# Varying a minibinder against the protease Prp

The target was the ribosomal processing cysteine protease Prp from Bacillota.

Target sequence: MIHADIYFDGSLLKGFIIKGHAGMAESGKDIVCASVSALAQTTLLGLDAYLTVKPRWQLDDEGYIECWLPEGLAPEEMTKAQVIMHTMELGLLCIEESYGQYLKVSKRRWTKCC

Starting minibinder: MDESADEVLEEALENFQRLARSGDPDMMEIAIPQAEAVLRLLDEFPGGDGGEFRTRFTKLLAAVRAALERARRR

Co-folded model of the target and the binder:
């Protein structure tokens, strides 16, 4: 099962962690994993392109994706980041609606230690 | 744009290609707006690669749309 943990400070989406495997190897290609990864990667690209203070992210070969918004974003920059990040959340929820046996989307509380 | 963004672009391209080859119309329908979003980002914020990613995503988007049309006729 893929886990998409989305971290909020109040209503503000501050970051996300995507990890795990869809477990579709026996039924064919891992298309749910590909869909979730492509959505998250598109989000990373959008944040990198539109923000002047770049987000921090980490990827590995196991399908792990981690992304955190920088501290101290100006209000205009934070607004852009929220549109981009919540667009990803909507996409993940759509995938979960159709493929809930393979994807779990969870809301988490963000802490500054991250 | 640094090398890590180019790595993300390359991985995204591979994932969209996998979705196109899957034959799953639901996944291809999810992939199309995401590929369009990447293409719009590349139009507005071209990388230092002379537009190669933009060209590859344009061809990919055309291929995904064609694959979706074929899957709907099955």
């Amino acid at each position: 099962m893929i886990h998409a943990d989305i971290y909020f400070d109040g209503s503000l989406l501050k970051g996300f962690i995507i990890k795990g495997h869809a477990g579709m190897a026996e039924s064919g290609k891992d298309i749910v994993c590909a869909s979730v990864s492509a959505l998250a990667q598109t989000t990373l690209l959008g944040l990198d392109a539109y923000l002047t203070v770049k987000p921090r992210w980490q990827l590995d070969d196991e399908g792990y994706i981690e992304c955190w918004l920088p501290e101290g974003l100006a209000p205009e920059e934070m607004t852009k980041a929220q549109v981009i990040m919540h667009t990803m959340e909507l996409g993940l929820l759509c995938i979960e609606e159709s493929y809930g046996q393979y994807l779990k989307v969870s809301k988490r509380r963000w802490t500054k230690c991250c | 744009m640094d090398e890590s963004a180019d790595e993300v672009l390359e991985e995204a391209l591979e994932n969209f290609q996998r979705l196109a080859r899957s034959g799953d119309p639901d996944m291809m329908e999810i992939a199309i707006p995401q590929a369009e979003a990447v293409l719009r980002l590349l139009d507005e914020f071209p990388g230092g690669d002379g537009g190669e990613f933009r060209t590859r995503f344009t061809k990919l988007l055309a291929a995904v749309r064609a694959a979706l049309e074929r899957a709907r006729r099955r």

All structures and effects on binding below are a prediction model's estimates, and none was measured.

## 1. L9M + E11M

This variant was a better predicted binder and became the template. On the binder's first helix, Met9 kept leucine's contact with target Leu45. Glu11 had hydrogen-bonded to target Gln41, whereas Met11 lay against both Gln41 and Leu59. The added nonpolar contact may have outweighed the lost bond.

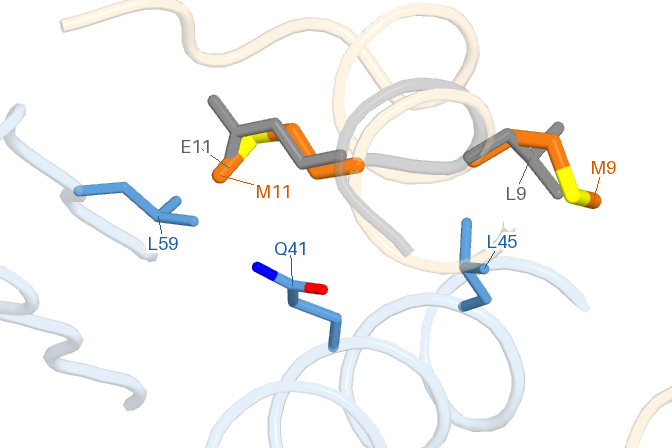
E11M and L9M near target Gln41, Leu45 and Leu59, with old side chains gray, new ones orange and target residues blue. The close-ups each come from a single predicted structure, whose polar contacts are dashed; the text goes by what most predictions agree on, which may be fewer bonds.

## 2. M1N + V8W + L41H

The modelled interaction got far weaker, and the binder could not be placed reliably. Its Val8 had nestled among target Gln41, Leu44, Leu45 and Trp57, where tryptophan may be too bulky. Histidine also made position 41, beside target Tyr50 and Ile84, more polar.

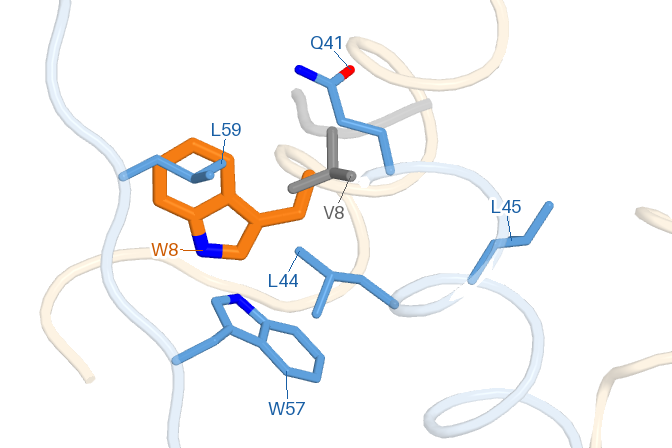
V8W among target Gln41, Leu44, Leu45, Trp57 and Leu59.

## 3. Q34L

Alone, this replacement underperformed in silico and left the pose uncertain. Gln34, on the binder's second helix, had touched target Leu39, Thr42 and Thr87 and hydrogen-bonded to Thr43 and the Ile84 backbone. Leucine cannot make those bonds, which this template's pose probably relied on.

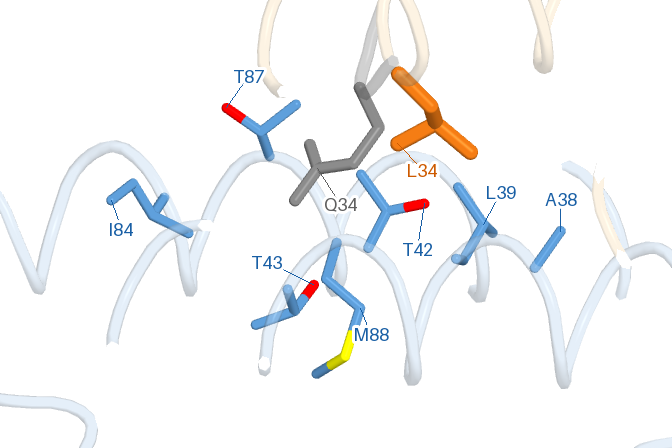
Q34L laid onto the earlier pose, near target Leu39, Thr42, Thr43, Ile84 and Thr87.

## 4. A12G + L41Q + F45L

These replacements were predicted to diminish binding sharply, and no dependable pose emerged. Glycine may have loosened the helix where binder Ala12 made a backbone hydrogen bond to target Gln41. The other changes reduced the nonpolar surface that binder Leu41 and Phe45 had offered target Tyr50.

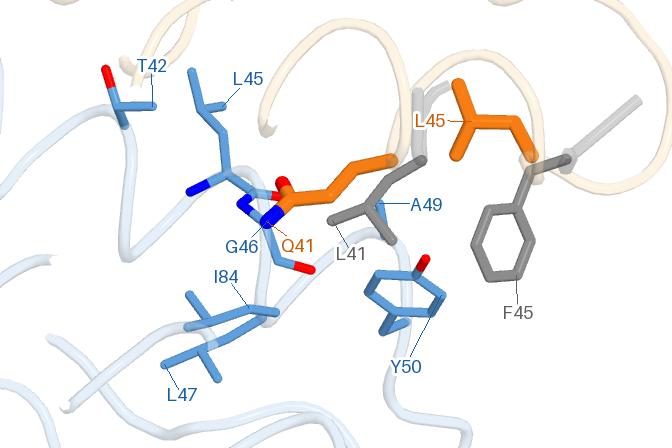
L41Q and F45L laid onto the earlier pose, near target Ala49, Tyr50 and Ile84.

## 5. V8Y + L41F

The pair gave a much poorer predicted binder with no trustworthy placement. Aromatic rings replaced binder Val8, beside target Leu44 and Trp57, and binder Leu41, beside target Tyr50. Crowding at either site could explain the result.

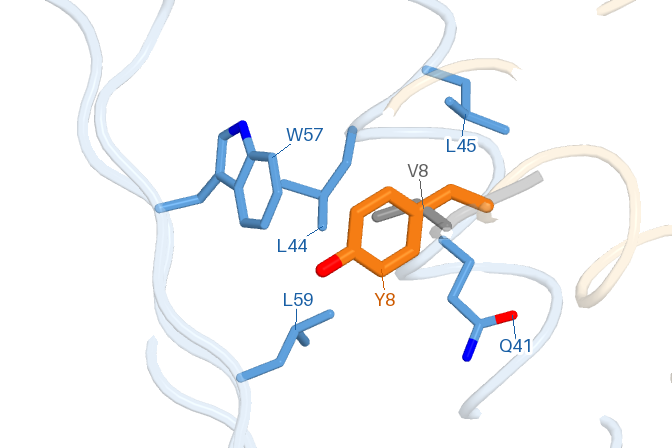
V8Y beside target Gln41, Leu44, Leu45 and Trp57.

## 6. I30D + V38M + L41I

This variant underperformed in silico, and its pose was unresolved. Binder Ile30 had rested on target Leu39, Gly91, Cys94 and Ile95, a largely nonpolar patch where burying aspartate should be costly. The longer Met38, where valine had faced target Gly46, may also have contributed.

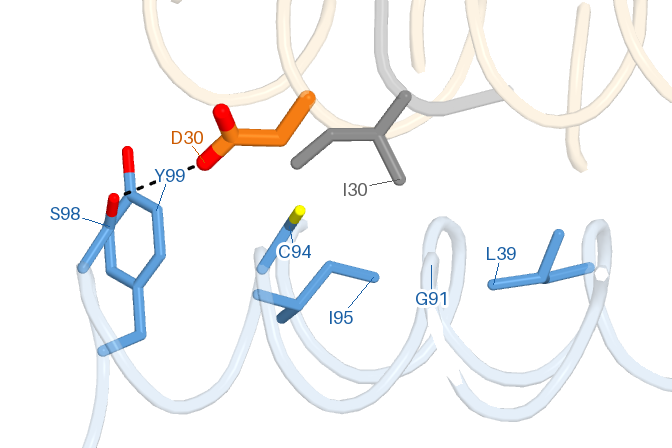
I30D near target Leu39, Gly91, Cys94 and Ile95.

## 7. R18K + L41I + G51R

The modelled interaction got stronger, and all three replacements entered the template. Binder Leu41 had touched target Tyr50 and Ile84, while Ile41 met Leu45, Ala49 and Tyr50, suggesting a reseated second helix. Binder Lys18 settled against target Ala34, which arginine had only grazed. Arg51 made no lasting target contact but may have steadied the binder's third helix.

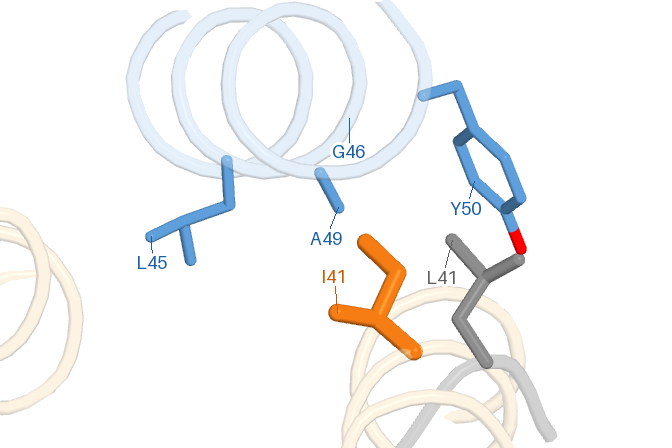
L41I near target Leu45, Ala49 and Tyr50, with the old binder laid onto the new pose.

## 8. I30L + Q34L + V38I + R74Q

This set outperformed the template in silico and replaced it. Each second-helix replacement kept its target partner and extended its reach: Leu30 added Ser35 to Ile95, Leu34 added Thr42 to Leu39, and Ile38 added Leu45 to Thr42. Binder Gln74 stayed off the interface.

Q34L had been unfavorable in variant 3, but the present template's Gln34 no longer made those hydrogen bonds. Leucine therefore probably had less to give up.

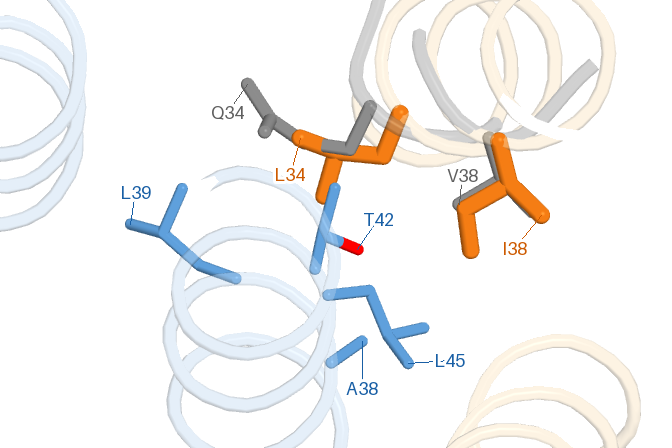
Q34L and V38I against target Leu39, Thr42 and Leu45.

## 9. V8L + L19V

Predicted binding was essentially unchanged, so the template stayed. Binder Leu8 touched the same target residues as valine, suggesting room for a slightly larger aliphatic group. Binder Val19 kept target Ala34 and traded Ser35 for Ile31.

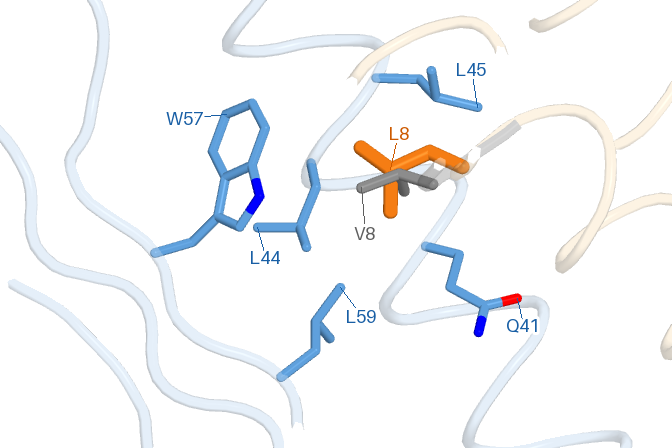
V8L among target Gln41, Leu44, Leu45, Trp57 and Leu59.

## 10. V8N + M11R + K18I + R40W

The result was a far poorer predicted binder that could not be positioned with confidence. Polar asparagine and charged arginine replaced binder Val8 and Met11, which had both covered target Leu59. That mismatch seems a likelier cause than the changes at binder Lys18, beside target Ala34, or the peripheral Arg40, though none was isolated.

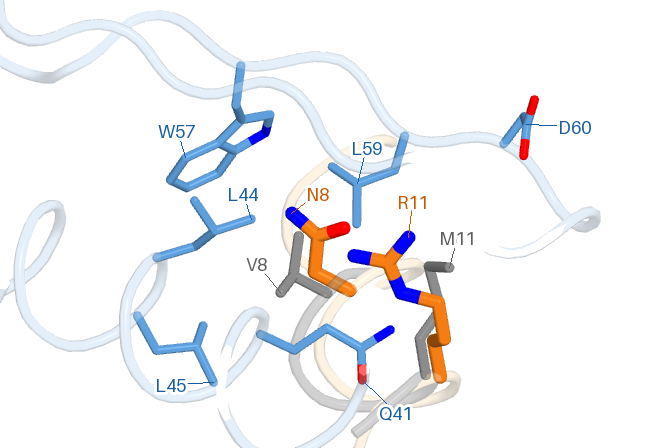
V8N and M11R laid onto the earlier pose, near target Leu44, Trp57 and Leu59.

## 11. M1Q + E3F + I38L + E44M

Modelled binding weakened greatly, with no reliable pose. Methionine could not supply binder Glu44's hydrogen bond to target Tyr50, and leucine reshaped position 38 against target Thr42 and Leu45. Binder Glu3 had held target Trp57 through a backbone hydrogen bond, which phenylalanine need not break, so blame was hard to assign.

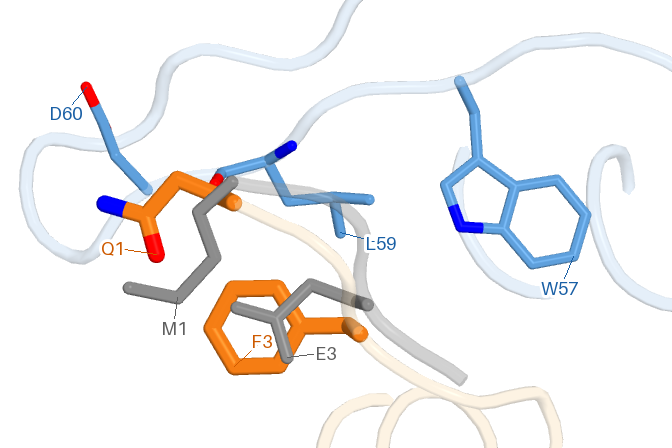
E3F and M1Q near target Trp57, Leu59 and Asp60.

## 12. M11W + K18H + F45L

This variant badly underperformed in silico, and its placement was uncertain. Binder Phe45 had lain against target Ala49 and Tyr50, and leucine may have covered them less well. Rigid rings also replaced the flexible binder side chains beside target Leu59 and Ala34.

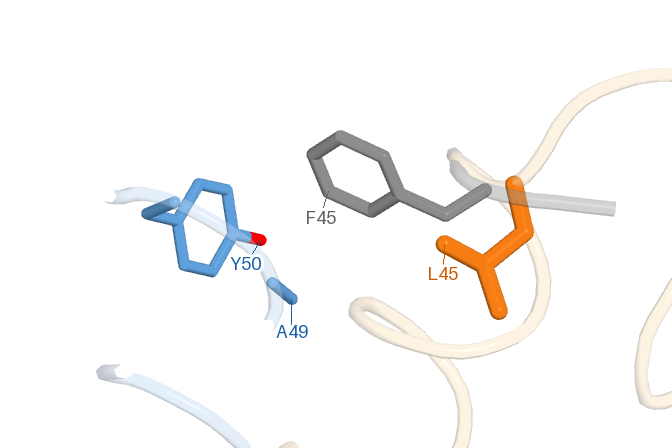
F45L laid onto the earlier pose, beside target Ala49 and Tyr50.

## 13. D2M + M11S + N15D + F45I

A large loss of binding was predicted, again without a dependable pose. Binder Asn15 had touched target Ala34 and Ala38 and hydrogen-bonded to Gln41, so aspartate may have brought charge into a sheltered spot. On the binder, Ser11 was probably too short to reach target Leu59, and position 45 again lost its ring.

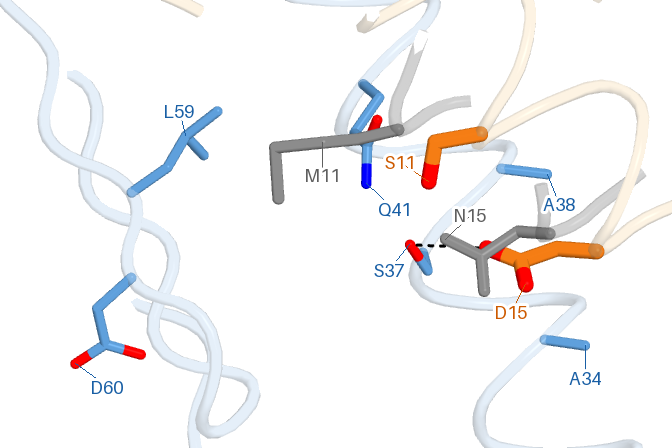
N15D and M11S near target Ala34, Ala38, Gln41 and Leu59.

## 14. E3Q + I38V + E44R

The modelled interaction got far weaker, although the binder still docked. Its Gln3 kept glutamate's contacts and added a hydrogen bond to the target's Leu59 backbone. However, binder Val38 no longer reached target Leu45, Arg44 touched target Tyr50 without hydrogen-bonding, and binder Ile41 and Phe45 both lost that tyrosine. Loosening at this end plausibly outweighed the new bond.

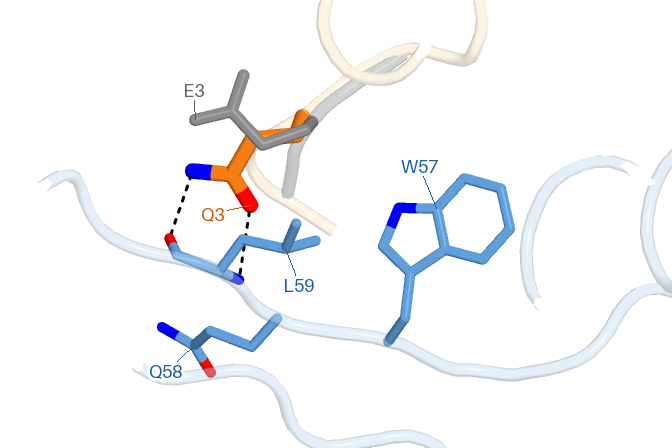
E3Q alongside target Trp57, Gln58 and Leu59.

## 15. M1Q + K18W + I38W + I41Y

This combination was predicted to diminish binding severely and yielded no credible pose. Binder Ile38 and Ile41 had fitted against the target helix bearing Thr42, Leu45 and Ala49. Large rings there, or at binder position 18, could have held the proteins apart.

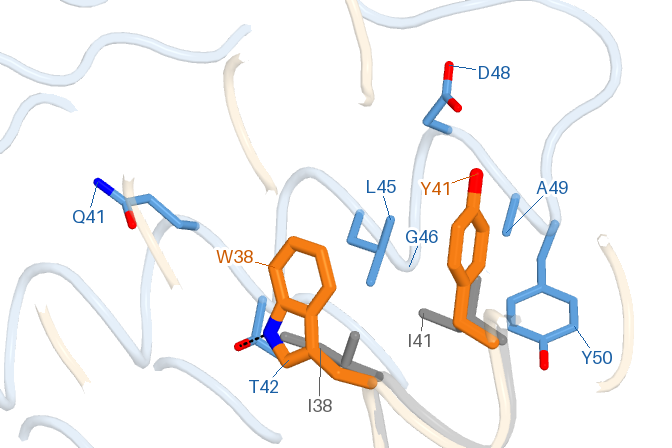
I41Y and I38W near target Thr42, Leu45, Ala49 and Tyr50.

## 16. M9Y + L19V + D26M

These replacements were predicted to boost binding and were carried forward. Binder Met26 reached target Ser98, where aspartate had made no lasting contact. Binder Val19 added target Ile31 to Ala34 and Ser35, while Tyr9 retained target Leu45. L19V had also appeared in the neutral variant 9, so its share of the gain was unclear.

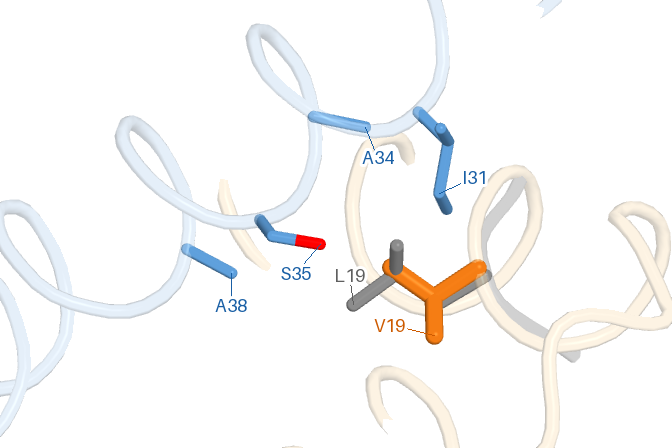
L19V near target Ile31, Ala34 and Ser35.

## 17. M27L

This single replacement gave a better predicted binder and was kept. Binder Met27 had touched target Ile31, Val32, Ser35, Ile95 and Tyr99, whereas leucine retained only Ile31 and Tyr99. The contacts did not explain the gain, though a less flexible side chain may be cheaper to fix in place.

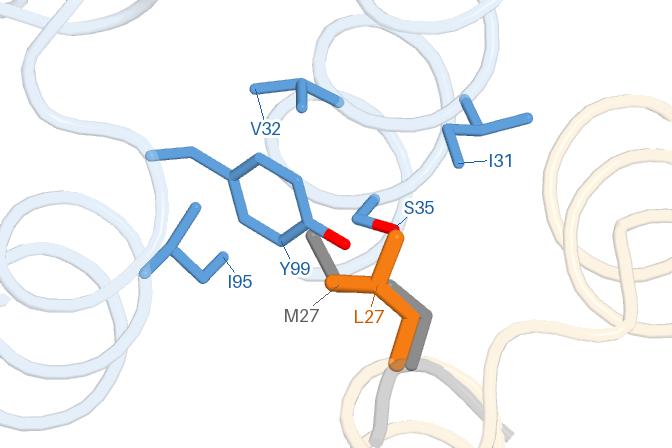
M27L among target Ile31, Val32, Ser35, Ile95 and Tyr99.

## The resulting design

Variant 17 was the best overall, a far better predicted binder than the starting design, with a confidently modelled interface.

Final sequence: MDESADEVYEMALENFQKVARSGDPMLMELAIPLAEAILRILDEFPGGDGREFRTRFTKLLAAVRAALERARRQ

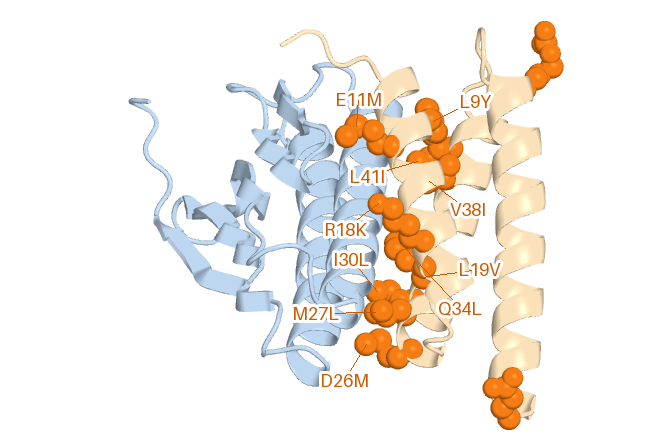
The whole final complex, with the target pale blue, the binder pale orange and side chains that differ from the start as orange spheres.

## What the target wants

The predictions favored two binder helices laying mostly nonpolar side chains along the target stretch from Ile31 to Tyr50. Most replacements came in groups, so individual preferences remain inferences.

On the first helix, they favored valine or leucine at position 8, facing target Leu44, Leu45 and Trp57, and methionine at 11, facing target Leu59. Binder Ala12 and Asn15 hydrogen-bonded to target Gln41, while Phe16 and Val19 covered target Ala38 and Ala34, respectively.

On the second helix, they favored leucine at 27, 30 and 34, facing target Tyr99, Ile95 and Leu39, with Leu34 accepted only once glutamine's hydrogen bonds had gone. Isoleucine suited 38 and 41, against target Thr42, Leu45 and Ala49. Binder Glu44 and Phe45 gave target Tyr50 a hydrogen-bond partner and an aromatic neighbor.

The predictions argued against aromatic rings at binder positions 8, 38 and 41, polar side chains at 8, 11 and 41, aspartate at 15 or 30, and removing Glu44 or Phe45.